Designing a minibinder against a DUF1788 protein

The target is a DUF1788 domain-containing protein from a Leptospiraceae bacterium. Its site spans helices, strands and loops, mixing nonpolar side chains with charged ones.

Target sequence: MFLNCTAHKLTEEQINTIRELYTEVIVELKDDNSILHSKLVNCPSEIGELQELARNLLEYLKVKYSESKGKLVIHFPIGSPAFNALFFRHQERENLPLCFVFSHTERKSVDEKQEDGSVIKRSIFQFVKFIEI

Starting binder, 93 residues: EEEEEEESEEEEEEELMEEAMALFLKFRRSPEVRRLLRMLRNSGSESESLRIARLLAKKLQEFMEEEGIKDERVKNLMWELLGWFIIIYLLDL

Here is the predicted structure of the unmutated complex.
Amino acid sequence: MFLNCTAHKLTEEQINTIRELYTEVIVELKDDNSILHSKLVNCPSEIGELQELARNLLEYLKVKYSESKGKLVIHFPIGSPAFNALFFRHQERENLPLCFVFSHTERKSVDEKQEDGSVIKRSIFQFVKFIEI
Amino acid sequence: EEEEEEESEEEEEEELMEEAMALFLKFRRSPEVRRLLRMLRNSGSESESLRIARLLAKKLQEFMEEEGIKDERVKNLMWELLGWFIIIYLLDL
């Protein structure tokens, strides 16, 4: 199972790469647990709320780890820097063999033709690969 | 056009966070960094905690130089992540 926890749904290029390298079973956190995803996207600032949210995400991932029979790949990050620090501390403490991947993208300059016929240079982010942790 | 700029800025911030988080977890995996974080959790005084935090900062600066990290925004996120990890370990959160 490949689980996307990030704020945005996977692109077609990412999906094709996942099917080639990992699995055909792709789950979006946004669809599977929209309440949890919404809280992560609108991450709280209070430390006690962050700790509860980190625990809740870790418990959700334990369920997905079991459902996938230990074959879970987790696309991260989501939430604030503070949240991610707390989450990975909790994950380290639990010592679960979770696989986290991060998207590596590269900036590419492309020419974009405007409606008036002029050409401008625009920076885009092109997906390159997943980085395993 | 204003929506396009907002989407581009939002995408850029997410890409920076993705890069910074992946790099920081690589940094944290170092046996020396893990040892320093454990020492920080077990610190018995403010002066020892400050000494360990300074060592962690030095290690992070060296890591970022070794990895060739040039984007100042990525570096700033790495420093922010270190700050949070220090707090989390010190308070055993």

All structures here are computed, so every effect on binding is a prediction, not a measurement. Each round mutates the parent, meaning the best binder so far.

Round 1. What happens with E10→D, E14→W and R29→F in the binder's first helix?

Result: The design ranks far lower. Binder W14 lies against target T6, A7 and H8 but lacks glutamate's hydrogen bond to H8. Binder F29 gains nonpolar contacts and D10 makes no lasting contact, while E15, M17 and M21 lose some packing. The new aromatic rings may unsettle the helix.

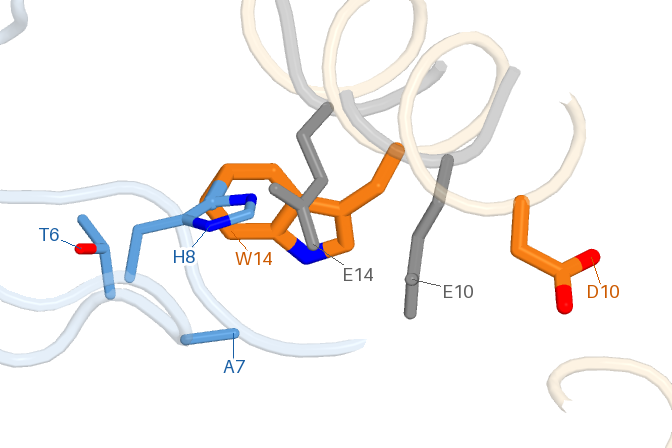
E14→W and E10→D near target T6, A7 and H8, with old side chains gray, new ones orange and target residues blue. The close-ups each come from a single predicted structure, whose polar contacts are dashed; some don't hold up in repeat predictions, and the text doesn't count them.

Round 2. How does E10→S fare with Y89→R in the fourth helix?

Result: The modelled interface deteriorates sharply. Binder Y89 rested on target R89 and hydrogen-bonded to target E92. Arginine forms a salt bridge with that glutamate but brings positive charge beside target R89, a plausible cost. Binder S10 loses only a marginal contact.

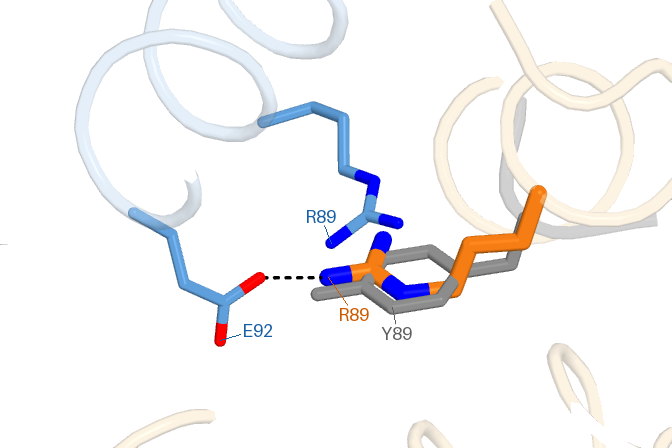
Y89→R beside target R89 and E92.

Round 3. What follows from E4→Q and M21→I, both in the first helix?

Result: This pair ranks much worse. Binder Q4 loses the salt bridge to target R122. Binder M21 nestled among target N84, F88 and F102, whereas I21 meets target A82 in a different binding orientation. Isoleucine's branch near the backbone may fit the original pocket poorly.

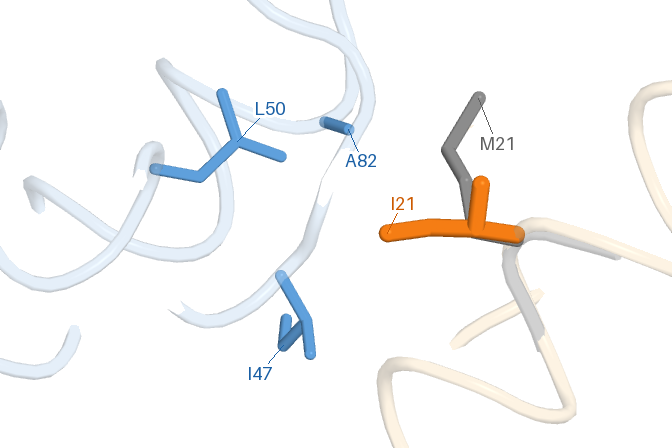
M21→I with target I47, L50 and A82, the old binder overlaid on the new pose.

Round 4. What do E14→A and the fourth-helix mutation F85→D do?

Result: The ranking falls steeply. Binder A14 gives up the hydrogen bond to target H8, binder D85 loses phenylalanine's contact with target A85, and the binder shifts. Placing a charge against a nonpolar surface is probably costly, though either mutation could contribute.

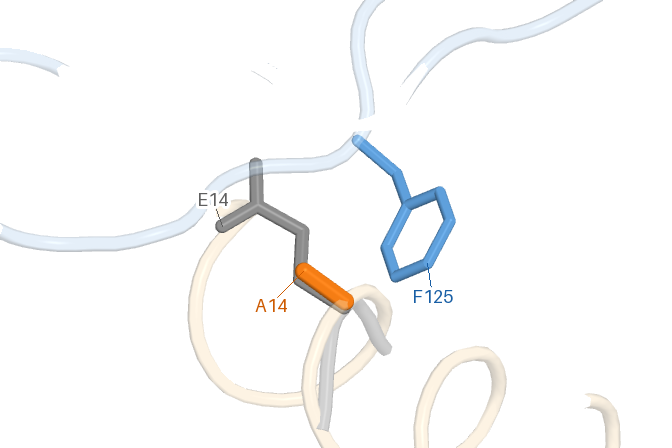
E14→A with target F125, the old binder overlaid on the new pose.

Round 5. How do R28→P and E80→P, in the first and fourth helices, compare with the parent?

Result: They rank far lower. Binder R28 hydrogen-bonded to the backbone of target F88, and binder E80 lay against target P81. Neither proline keeps a lasting contact, and the binder moves. Proline lacks a backbone amide hydrogen and may distort these helical stretches.

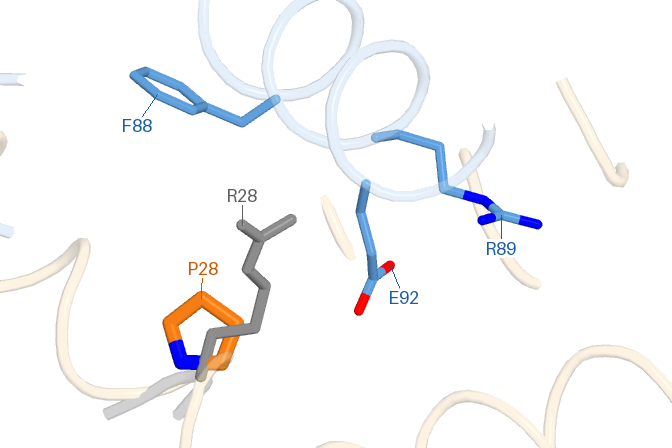
R28→P near target F88, R89 and E92.

Round 6. What comes of L25→Y, F85→M and, at the chain's end, L93→Y?

Result: The modelled interface deteriorates greatly. In the parent, L25 touches target F88, F102 and I133, binder F85 meets target A85, and binder L93 meets target I47 and Q51. Tyrosine may be too bulky for the leucine sites, but the mutant cannot be placed reliably enough to tell.

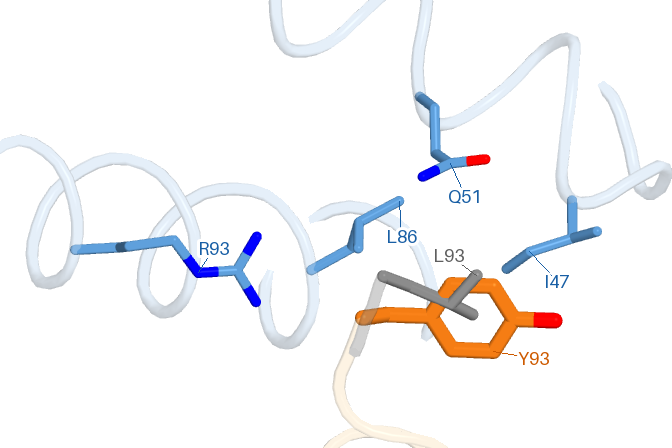
L93→Y among target I47, Q51, L86 and R93.

Round 7. What about L77→A and W84→G in the fourth helix?

Result: The design ranks much worse. Binder W84 covered target P81 and A82, while binder L77 only grazed that proline. No dependable binding arrangement emerges. Glycine removes a broad ring and favors helices poorly, making it the likelier cause.

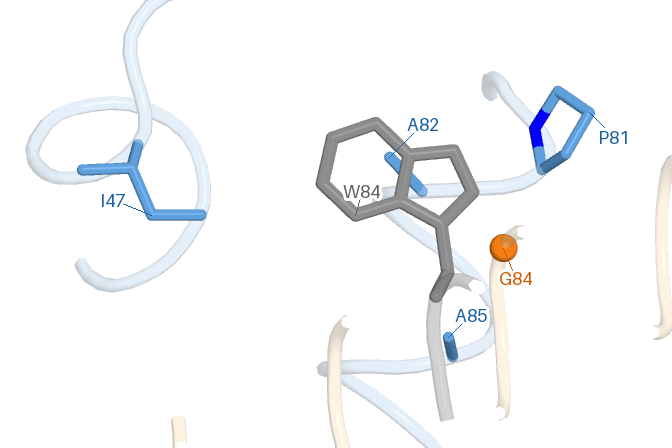
W84→G with target I47, P81, A82 and A85.

Round 8. Where do E14→M and M21→L leave the design?

Result: It ranks about level, and the parent stays. Binder L21 keeps methionine's contacts with target N84, F88 and F102, suggesting that shape mattered for isoleucine in round 3. Binder M14 still leans on target H8, so that hydrogen bond appears dispensable.

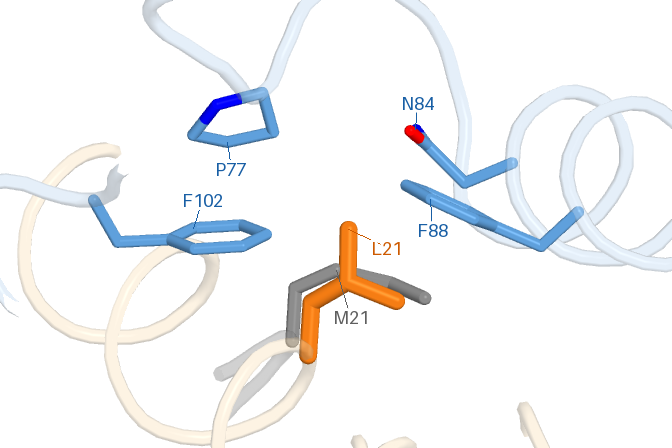
M21→L among target P77, N84, F88 and F102.

Round 9. What is the effect of A22→F, R28→S and L93→I?

Result: The ranking hardly moves, and none is kept. Binder F22 extends from target F102 to I131 and I133. Binder S28 lets go of target F88, and binder I93 retains target I47 but loses Q51. Gains, including a salt bridge from binder R34 to target E92, may offset the losses.

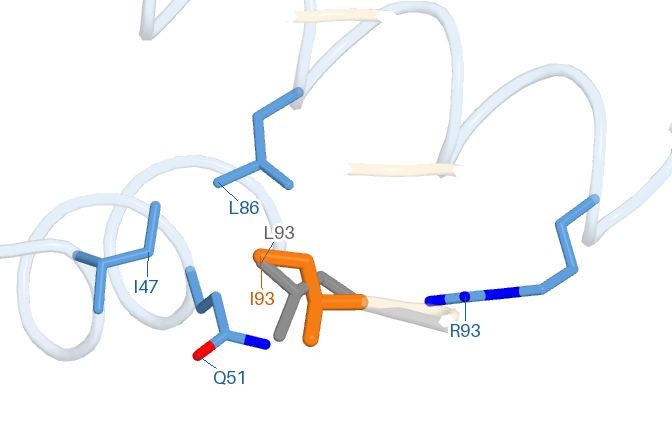
L93→I with target I47, Q51, L86 and R93.

Round 10. How do L81→F in the fourth helix and D92→E in the tail fare?

Result: Together they rank far worse. Binder D92 formed salt bridges with target R89 and R93, which the longer glutamate only brushes. Binder F81 still meets target P81, but binder E14, M17 and M21 lose some packing. The larger ring may disturb the first helix.

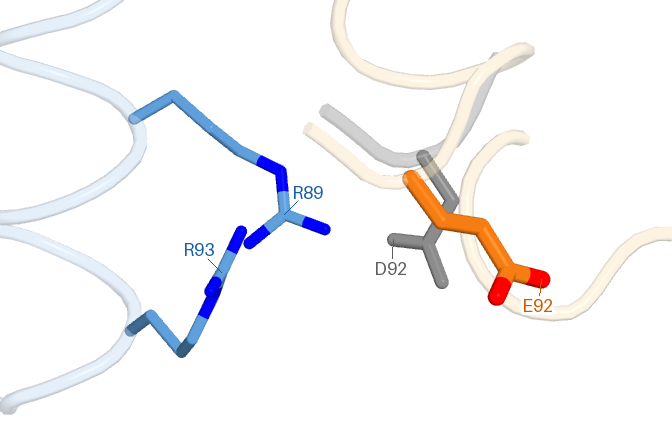
D92→E beside target R89 and R93.

Round 11. What happens with E4→V, E18→Q and R28→M along the first helix?

Result: The modelled interface deteriorates markedly. The binder docks differently, with its residue 18 moving from target P77 to I47. Its salt bridge to target R122 and hydrogen bond to target F88 disappear. No single mutation can be blamed.

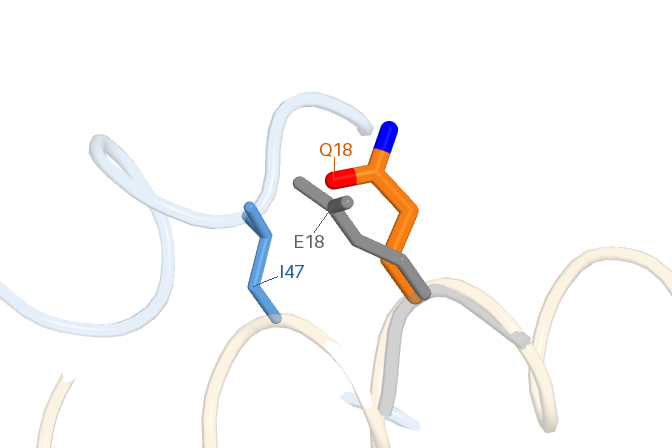
E18→Q with target I47, the old binder overlaid on the new pose.

Round 12. What do E4→L, E14→Q and F85→Y bring?

Result: The design ranks lower. As the binder shifts, its residue 14 moves from target H8 to I47, and its residue 85 from target A85 to P81. The salt bridge to target R122 also goes. Tyrosine's hydroxyl may suit this nonpolar patch poorly.

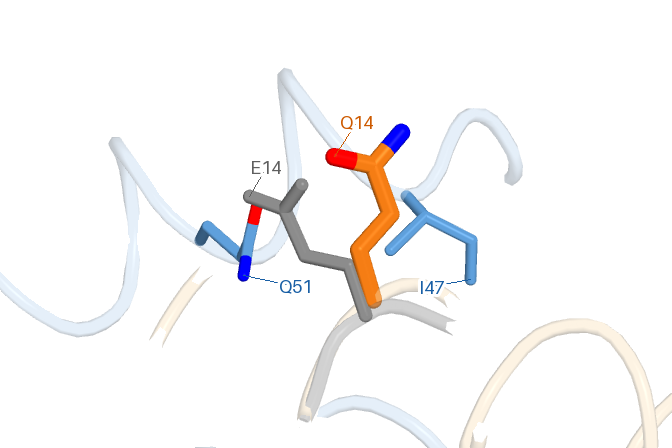
E14→Q with target I47 and Q51, the old binder overlaid on the new pose.

Round 13. How do E1→S at the chain's start and E15→S in the first helix fare?

Result: The design ranks higher and becomes the parent. Binder S15 keeps the hydrogen bond to target T105 and the contact with target F125, using a shorter, neutral side chain. Binder residue 1 has no lasting contact either way. Removing charge from the interface may help, though the contacts show no clear gain.

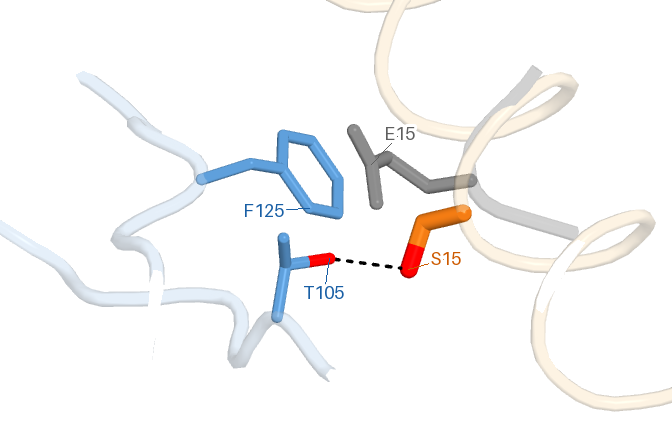
E15→S beside target T105 and F125.

Round 14. What follows from E18→L, Y89→K and the second-helix mutation R34→F?

Result: This set ranks far below the new parent. Binder E18 touched target P77 and S103, and binder R34 grazed target E92. The mutant's placement is too uncertain to read contacts, but lysine may repeat round 2's charge conflict with target R89.

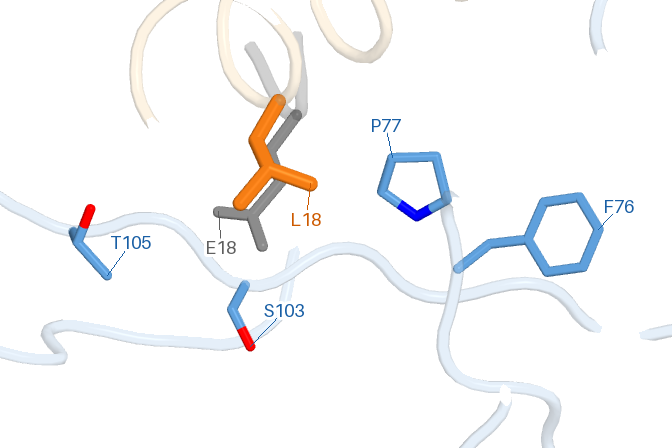
E18→L near target F76, P77, S103 and T105.

Round 15. What about F85→I and I88→N in the fourth helix?

Result: The modelled interface deteriorates severely. Binder F85 and I88 both met target A85, with the isoleucine also reaching target L86 and R89. The mutant finds no convincing position. Polar asparagine probably serves this surface poorly, and losing the ring may add to the cost.

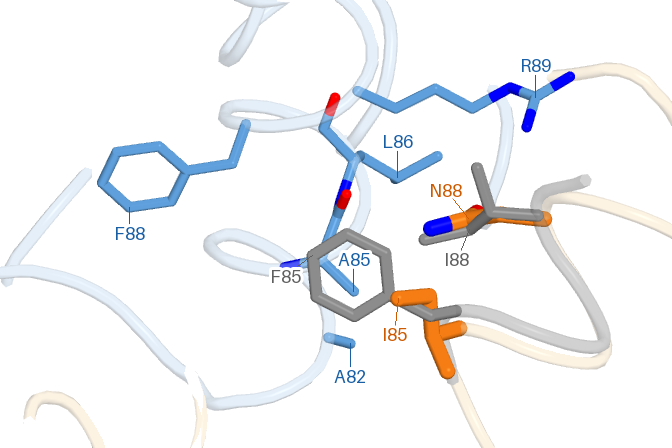
I88→N and F85→I with target A82, A85, L86, F88 and R89.

Round 16. What comes of E18→G, A22→P and D92→G?

Result: The modelled interface improves, and all three carry forward. Binder G18 only skims the target, while binder M17 now reaches target P77 and binder E14 hydrogen-bonds to the backbone of target A7. Removing a side chain may let the helix settle closer. Binder P22 retains alanine's contact with target F102. Binder G92 gives up the salt bridges to target R89 and R93, so their loss alone is unlikely to explain round 10.

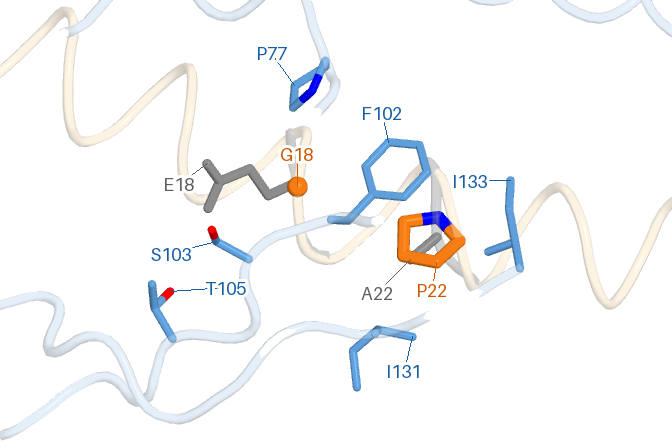
E18→G and A22→P near target P77, F102, S103, T105, I131 and I133.

Round 17. How do E5→G, E7→P and M21→L in the first helix compare with the parent?

Result: They rank about the same and are not kept. Binder L21 again preserves methionine's contacts. Binder P7 trades a faint contact with target H8 for packing on target S123 and F125, and binder G5 merely brushes the surface. Losses elsewhere, including binder L25 against target F102, may cancel any gain.

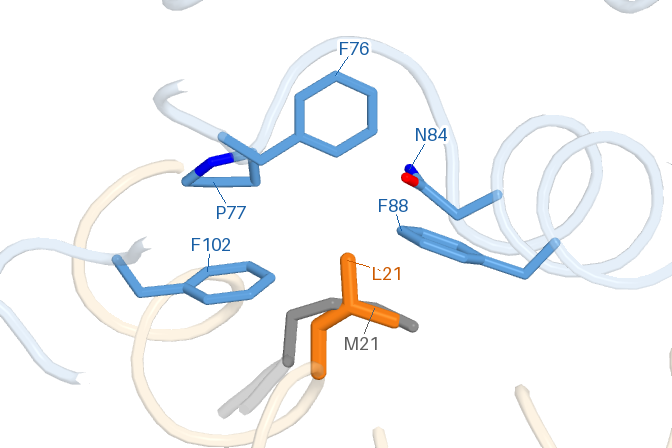
M21→L with target F76, P77, N84, F88 and F102.

The best design comes from round 16 and ranks higher than the start, carrying E1→S, E15→S, E18→G, A22→P and D92→G.

Final sequence: SEEEEEESEEEEEESLMGEAMPLFLKFRRSPEVRRLLRMLRNSGSESESLRIARLLAKKLQEFMEEEGIKDERVKNLMWELLGWFIIIYLLGL

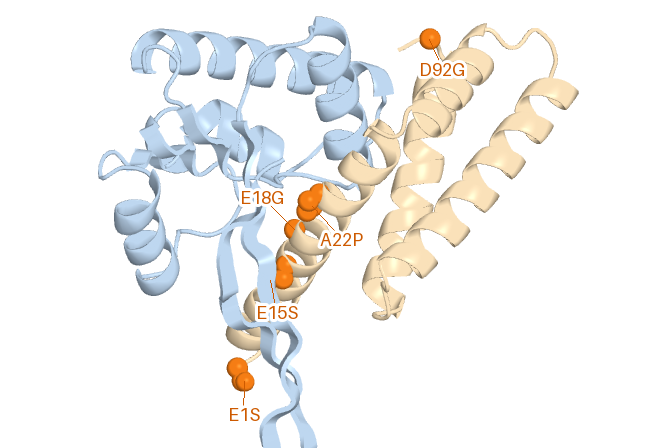
The final complex, with the target pale blue, the binder pale orange and side chains that differ from the start as orange spheres.

The predictions favor an interface carried by nonpolar faces on two binder helices. On the first, M17, methionine or leucine at 21, and L25 cover target P77, N84, F88, F102 and I133. On the fourth, L81, W84, F85 and I88 cover target P81, A82, A85 and L86. Neutral binder Y89 suits the neighboring target charges R89 and E92, and leucine or isoleucine at binder 93 reaches target I47.

They also favor glutamate or methionine at binder 14 against target H8, and small residues at binder 15, 18 and 92, although these arrived in combinations. Designs fare worse with positive charge at binder 89, isoleucine at 21, a replacement for E4 or F85, or tiny or polar residues on the fourth helix's nonpolar face. Proline depends on location: it is accommodated at binder 7 and 22, but disfavored as a pair at 28 and 80.